Client: The target is an ArsR family transcriptional regulator from Lactococcus: MIKLYFINHCYSSKRAREWLTSYNIPFTEINVAKDDLSTSDFLHILSLTENGIDDILLERSTMYKKYHHSFEESSLSEMISFLKRYRTVIRTPIIVDETKLLVGFTENRARKFLPRFHKNIYFDFMAENKAE

The starting nanobody, numbered sequentially, is: QVQLVESGGGVVQPGRSLRLSCAASGFLRHMLLEGWYRQAPGKQRELVASIILLDMKINYADSVKGRFTISRDNSKNTMYLQMNSLKPEDTAVYYCAKSKSARSNLRNGYWGQGTQVTVSS

The predicted pose of the binder on its target:
């Protein structure tokens, strides 16, 4: 099941919700500002990041700028506690399922959440053999 | 800038033990994967032992299971490799490595310069 972590009054969060809805992709929503954020959910998100906690930190936020030394020197458990307390430092949206993660929203990066039929058409259209 | 520094290498006879340490210079507190690699002459660098900090899961190369033990001291942010029952085939340069990613992405990791371990009679 896909989870969408969002905040109100965030254009990228709105775009992510509209995109998921437009493809009839089932998802649940978690309001980062208001809902309970479980430690296990953070650990799961972190397990899927390429750059660990740096991938989910909003570095331009006032709260991050104020406390960044504490973030850099804290243990993982202390950092998770900080994120739960200071929600404005969390990048949104976050789209996550059991194996895939996207922090922030662009349609190109979100395509990995498409059903198989839509994914195949999307691949062919892009014709992007990343040469991969 | 963060640098990793290995220590504890040396020359020992077969059957003896060594303990390697890996310390970080600078502020390196948010690593999710840590490990030891080694490279013998003419061979590719190989994983020896790793630990995922999210759940403390440890993995060992088959060639060192039962003989080597990876551990950490969180208060000192120091990683160790206890190497017992050393064999000549354990001769290599040993590197510690740390990554912000639990997905074992070496391109995003930090590496030490290495410490020589030589096992010979």
């Amino acid at each position: 099941m896909i989870k969408l972590y969002f905040i109100n009054h965030c254009y990228s969060s709105k775009r992510a919700r509209e995109w998921l809805t437009s493809y009839n992709i089932p998802f649940t929503e978690i309001n980062v500002a208001k809902d309970d954020l479980s430690t296990s959910d953070f650990l799961h998100i972190l397990s899927l990041t390429e750059n660990g906690i740096d991938d989910i930190l909003l570095e331009r936020s006032t709260m991050y700028k104020k406390y960044h030394h504490s973030f850099e020197e804290s243990s993982l458990s202390e950092m998770i506690s900080f994120l739960k307390r200071y929600r404005t430092v969390i990048r949104t949206p976050i789209i996550v399922d059991e194996t895939k993660l996207l922090v922030g929203f662009t349609e190109n990066r979100a395509r990995k959440f498409l059903p198989r039929f839509h994914k195949n058409i999307y691949f062919d259209f892009m014709a992007e053999n990343k040469a991969e | 800038q963060v640098q990793l520094v290995e220590s504890g290498g040396g020359v020992v006879q077969p059957g003896r033990s060594l303990r390697l340490s890996c310390a970080a210079s600078g502020f390196l507190r948010h690593m999710l994967l840590e490990g030891w690699y080694r490279q013998a002459p003419g061979k590719q660098r190989e994983l020896v032992a790793s630990i995922i900090l999210l759940d403390m899961k440890i993995n060992y190369a088959d060639s060192v299971k039962g003989r080597f033990t990876i551990s950490r001291d969180n208060s000192k942010n120091t990683m160790y490799l206890q190497m017992n029952s050393l064999k000549p085939e354990d001769t290599a340069v040993y590197y510690c490595a740390k990554s912000k990613s639990a997905r074992s992405n070496l391109r995003n990791g930090y590496w030490g310069q290495g410490t020589q371990v030589t096992v010979s009679s």

Consultant: Every structure and binding outcome here is a computational prediction, not a measurement.

Client: The first variant has L32F and L106A. The binder's L32, in CDR1, touches target L46 and L76; its L106, in CDR3, has no steady contact. What's the predicted effect on binding?

Consultant: Positive. F32 keeps both contacts and adds target L43 and S47, so the larger ring probably covers this leucine-rich helical surface better, though L106A may contribute. Both edits carry forward.

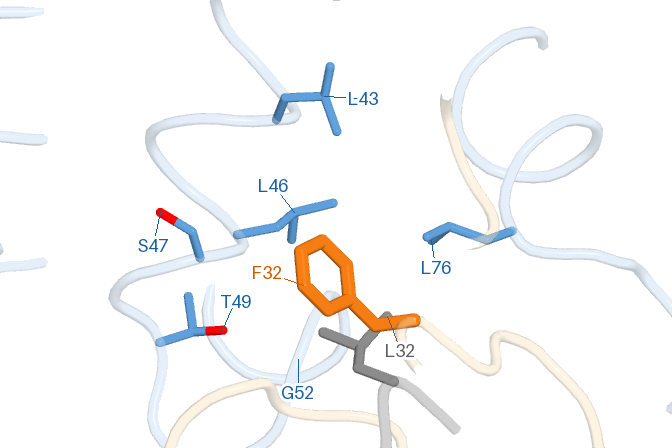
L32F near target L43, L46, S47 and L76, with the old side chain gray, the new orange and target residues blue. Each close-up shows one of several predicted models, with close polar atoms joined by dashes; some don't hold up in repeat predictions, and the text doesn't count them.

Client: F32L removes that ring, while S104P and G109A change CDR3 residues without steady contacts. Would this variant be expected to bind differently from the best design so far?

Consultant: Yes, more weakly. L32 reaches only target L46 and L76 again. That supports the ring's value, although the CDR3 edits could also hurt.

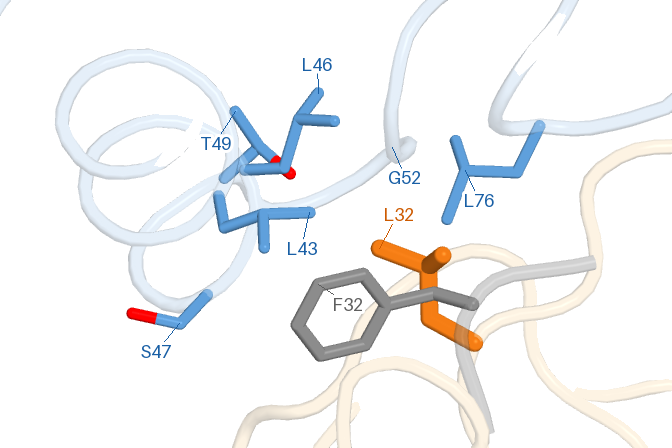
F32L near target L43, L46, S47 and L76.

Client: Binder M31 in CDR1 grazes target L76, I52 in CDR2 grazes target L43, and K100 in CDR3 forms a salt bridge with target D54. Weaker or stronger with M31G, I52V and K100R?

Consultant: Much weaker in the prediction, with no reliable pose. Arginine keeps the charge, so its shape or a loosened CDR1 might be responsible.

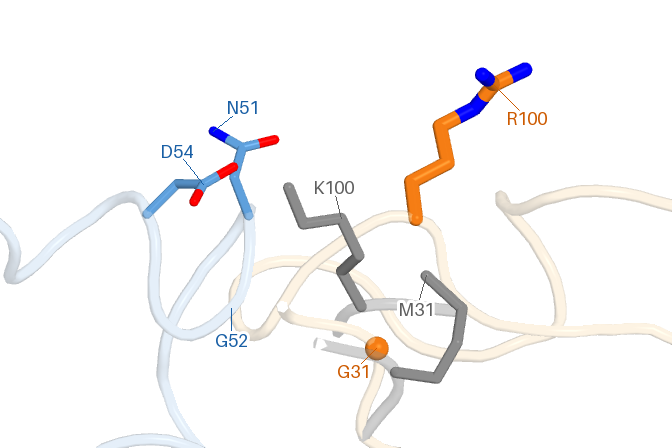
K100R and M31G laid onto the earlier pose, with target N51, G52 and D54.

Client: Are F27W, M31L and D55P an improvement? In CDR1, F27 rests against target E73 and S74 and M31 brushes target L76; in CDR2, D55 touches target L43.

Consultant: No, a large predicted regression, and the binder's placement is uncertain. Tryptophan may be too bulky, or proline may distort CDR2.

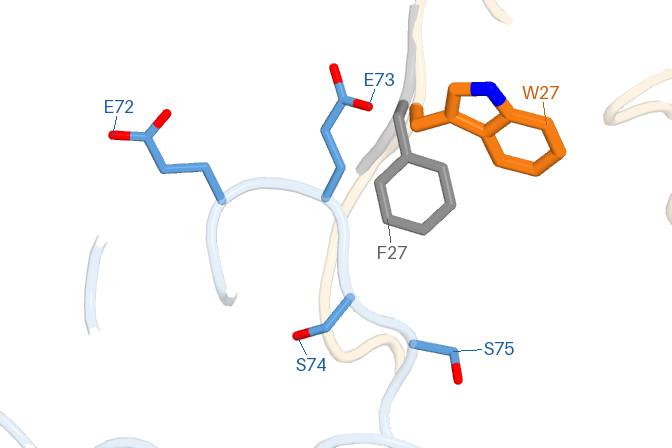
F27W laid onto the earlier pose, near target E73 and S74.

Client: Binder L54, in CDR2, sits among target T39, F42, L43, S77 and I80. In CDR3, S101 hydrogen-bonds to the target backbone at T49 and E50, and R103 does so at L48. What's the effect of L54F, S101D and R103K?

Consultant: Strongly negative as computed, with no dependable pose. Phenylalanine could overfill its site, and aspartate could be repelled by target E50.

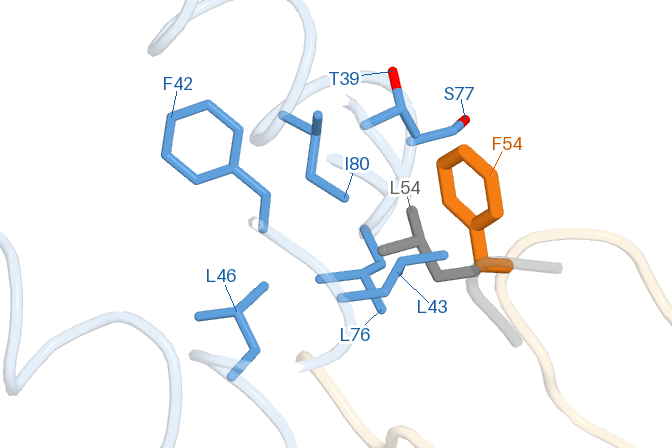
L54F among target T39, F42, L43, S77 and I80.

Client: Would H30S and R103I change binding? H30, in CDR1, lies against target I53 and M79 and hydrogen-bonds to target S74; binder R103 contacts target L48 through E50.

Consultant: Yes, it is predicted to be far weaker. No convincing complex emerges, perhaps because two loops lose anchoring side chains together.

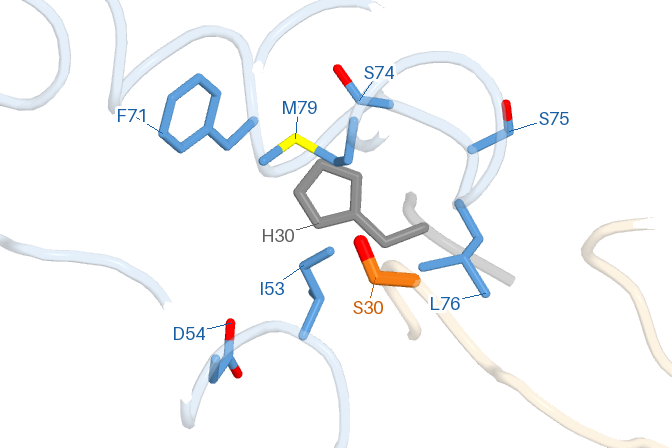
H30S near target I53, S74 and M79.

Client: Weaker or stronger with R29G, M31R and F32M? These CDR1 residues respectively touch target E72, graze target L76 and cover the target's leucine patch.

Consultant: Predicted much weaker, without a trustworthy pose. Losing the ring while placing a charge beside a hydrophobic surface is a plausible cause.

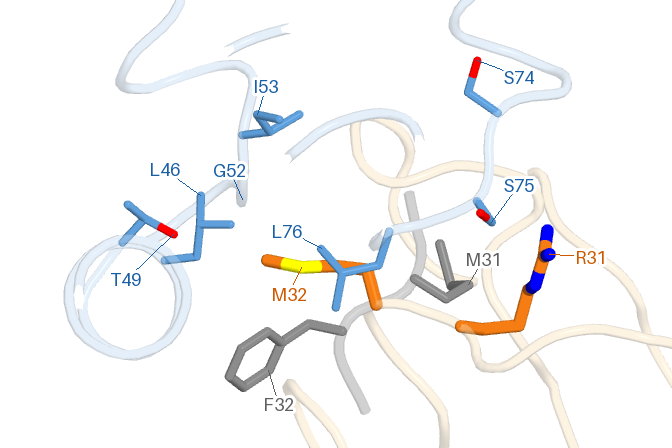
F32M and M31R near target L46, I53 and L76.

Client: Do K100H and R107P improve binding? K100 pairs with target D54, while R107, also in CDR3, has no lasting contact.

Consultant: No, the computed regression is large and the pose unresolved. Either the lost charges or proline's constraint on the loop could matter.

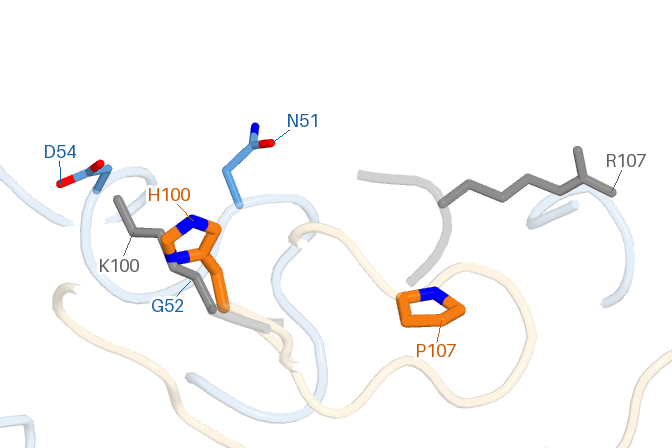
K100H and R107P, with target N51, G52 and D54.

Client: What's the effect of F27Y, K100N and R103A? The old residues meet target E73 and S74, target D54, and target L48 through E50, respectively.

Consultant: Strongly negative in the model. Binder Y27, N100 and A103 hydrogen-bond to the target backbone at S74, N51 and S47, respectively, but position 100 loses its salt bridge and binder H30 loses target S74. The new bonds apparently cannot compensate.

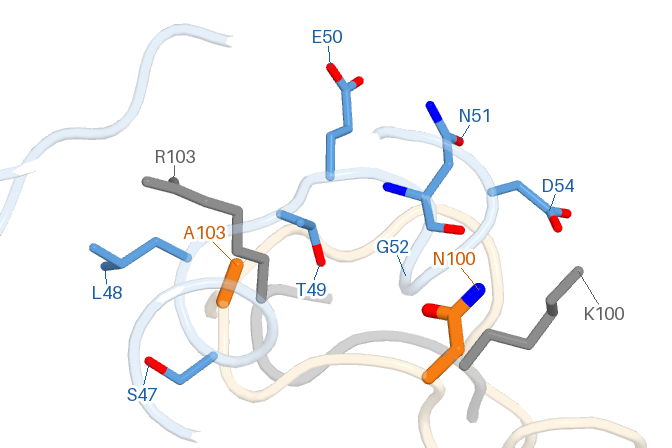
K100N and R103A near target S47, E50, N51 and D54.

Client: Would D55S, K100E and R103Y make a difference? They replace the binder residues touching target L43, D54 and L48 through E50.

Consultant: Yes, far weaker binding is expected, with no clear pose. Glutamate probably repels target D54, although the other edits may share the blame.

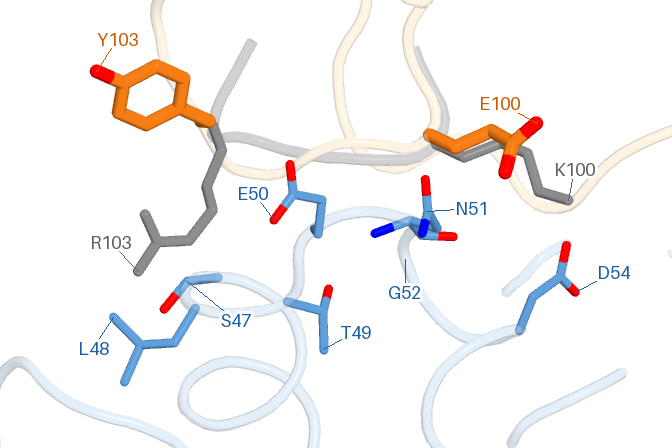
R103Y and K100E laid onto the earlier pose, near target L48, E50 and D54.

Client: Weaker or stronger with F27Y, R29Y and F32T? Binder F27 and R29 line target E72 through S74, and binder F32 covers the leucine patch.

Consultant: Much weaker by prediction, and the binder cannot be placed reliably. Small, polar threonine seems a poor substitute for the ring, but it isn't tested alone.

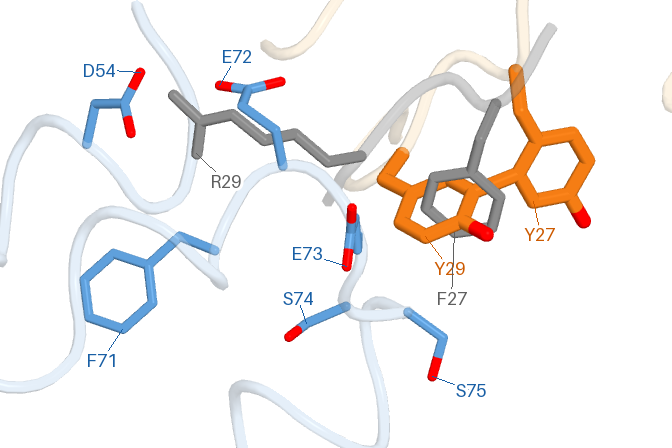
R29Y and F27Y near target E72, E73 and S74.

Client: Are R29S and S101G an improvement? R29 touches target E72, and S101 bonds to the target backbone at T49 and E50.

Consultant: No, a predicted regression. S29 still touches target E72 and bonds to its backbone, while G101 only skims target T49 through G52. The cost may be serine's lost hydrogen bonds or less positive charge beside an acidic surface.

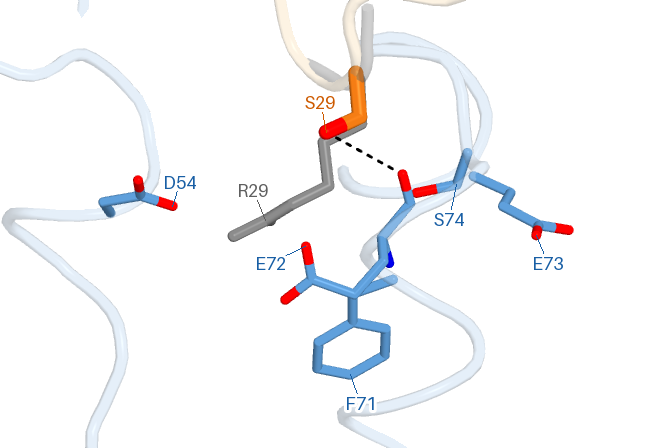
R29S near target D54, E72 and E73.

Client: What's the effect of M31V, S101G and A102G? M31 grazes target L76, S101 makes those backbone bonds, and its CDR3 neighbor A102 touches target S47.

Consultant: Positive, as predicted. V31 and G101 make only light contact, but G102 forms backbone-to-backbone hydrogen bonds with target L46 and T49, and binder R103 gains bonds to the target backbone at T49 and T99. Paired glycines may let the loop settle closer. This becomes the best design so far.

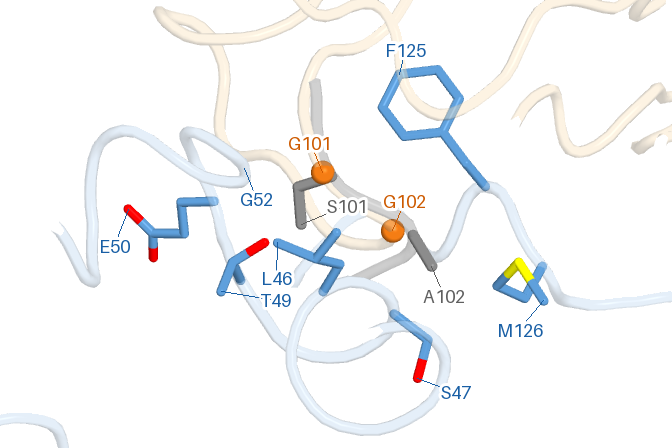
S101G and A102G near target L46, S47 and T49, with the old binder laid onto the new pose.

Client: Would L28I, K100H and G109S alter binding? K100 now contacts target N51 and G52 besides pairing with target D54. L28 in CDR1 and G109 in CDR3 have no steady partners.

Consultant: Yes, it is predicted to be stronger, and all three carry forward. H100 only brushes the target, but binder R29 gains a salt bridge to target E72, and binder F27 and H30 gain target S74 and F71, respectively. CDR1 may seat better, though which edit helps is unclear. The lysine appears dispensable here.

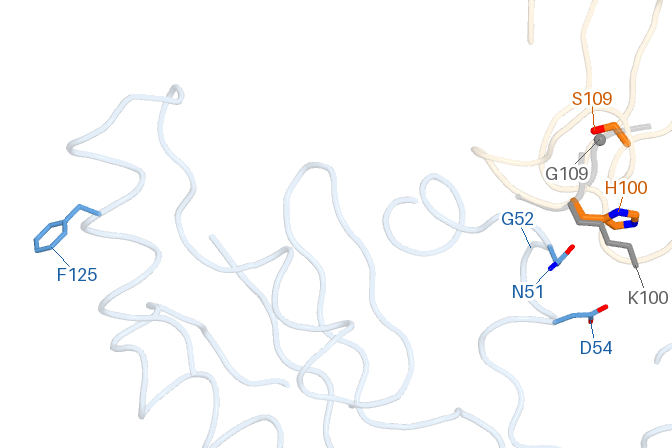
K100H and G109S, with target N51, G52, D54 and F125.

Client: Weaker or stronger with R29K, R103M and S104F? R29 bridges target D54 and E72, R103 contacts target L48 through E50 and T99, and S104 now bonds to target E50's backbone.

Consultant: Weaker in the model. K29 keeps only the bridge to target E72, and M103 and F104 make no steady contact. Arginine's broader charged group may span both acids better, and this CDR3 stretch seems to suit polar residues.

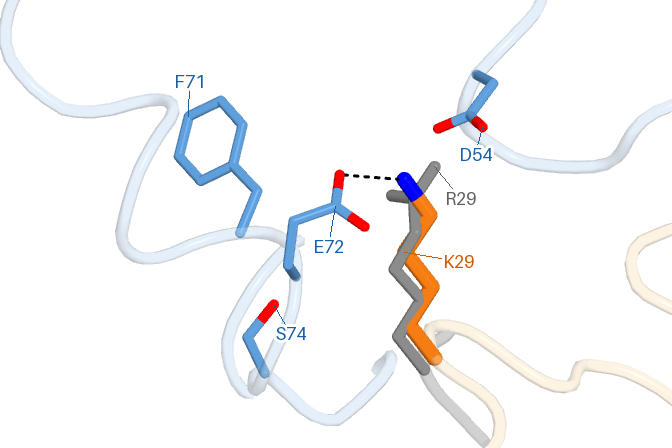
R29K near target D54 and E72.

Client: Do F27Q and H30S improve things? F27 lies against target E73 and S74; H30 nestles among target I53, F71, S74, L76 and M79.

Consultant: No, predicted binding regresses. Q27 loses steady contact, and S30 keeps only a backbone bond to target S74 and contact with target L76. Serine is probably too small for this pocket.

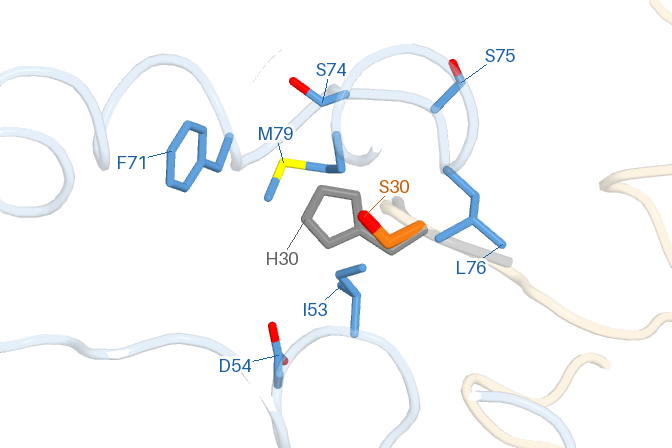
H30S among target I53, F71, S74, L76 and M79.

Client: What's the effect of F27N, R29Y and F32R? The old residues hold the target's E73 and S74, its D54 and E72, and its leucine patch.

Consultant: Strongly negative as computed, with no credible pose. Arginine probably suits the leucines poorly, and tyrosine cannot replace the salt bridges.

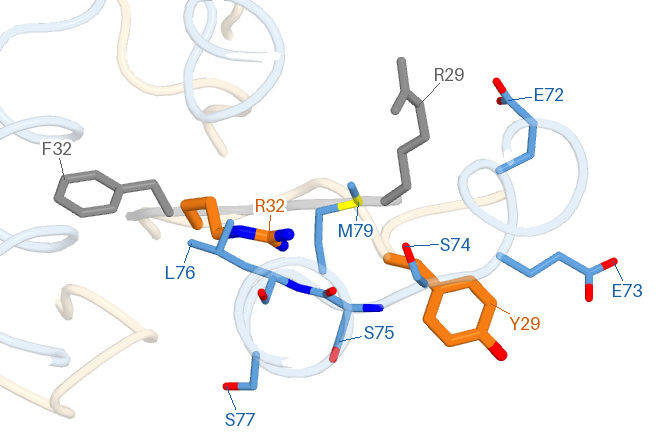
R29Y and F32R laid onto the earlier pose, with target E72, S74 and L76.

Client: Would F27N, H30Y and G101T bind differently? F27 touches target E73 and S74, H30 fills its pocket, and G101 skims target L46 and T49 through G52.

Consultant: Yes, far more weakly by prediction. N27 has no steady contact, while Y30 stays in the pocket without hydrogen bonds to target S74. T101 bonds to the backbone of target S47 and T49, but binder G102 loses its bond to target L46 and binder R29 loses both salt bridges. Added bulk may shift both loops.

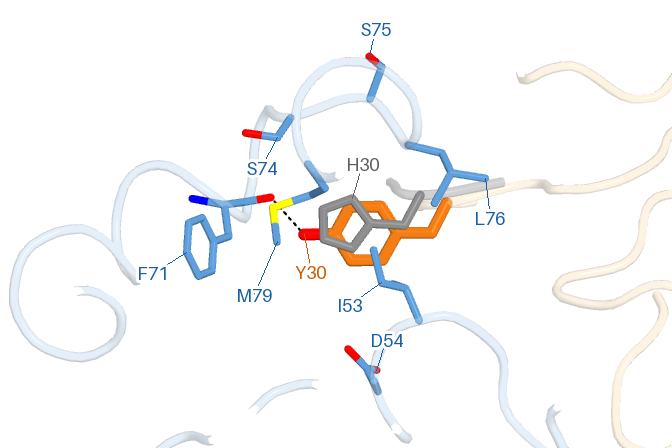
H30Y among target I53, F71, S74, L76 and M79.

Client: Which design is best overall?

Consultant: The one carrying L28I, M31V, L32F, K100H, S101G, A102G, L106A and G109S. It has a confidently modelled interface and is predicted to bind far better than the start: QVQLVESGGGVVQPGRSLRLSCAASGFIRHVFLEGWYRQAPGKQRELVASIILLDMKINYADSVKGRFTISRDNSKNTMYLQMNSLKPEDTAVYYCAKSHGGRSNARNSYWGQGTQVTVSS

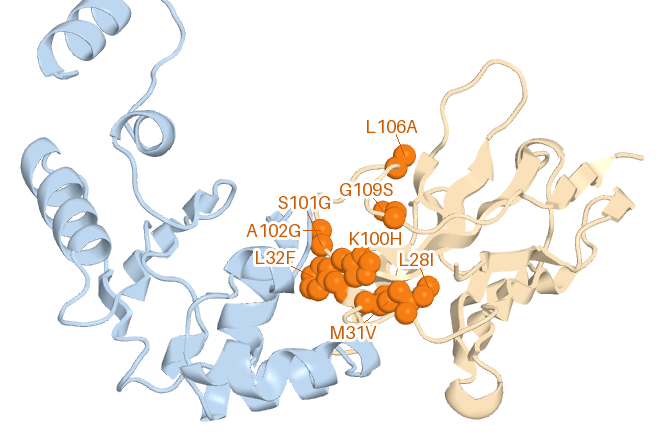
The final complex, with the target pale blue, the binder pale orange and side chains that differ from the start as orange spheres.

Client: What does this target want from a binder?

Consultant: In CDR1, the predictions favor aromatic F32 on the target's leucine patch, H30 for both packing and hydrogen bonding, F27 against target E73 and S74, and positive R29 between target D54 and E72. In CDR2, aliphatic L54 meets target L43, L76 and I80, with binder D55 alongside. In CDR3, they favor glycines at 101 and 102 together, followed by polar R103 and S104, letting the loop hydrogen-bond to the target backbone.

They disfavor small or charged residues at binder position 32, shrinking or enlarging H30, and removing the ring at 27 or the arginines at 29 and 103. Every variant adding proline also fares worse. Because the edits come in groups, each single-position preference remains an inference.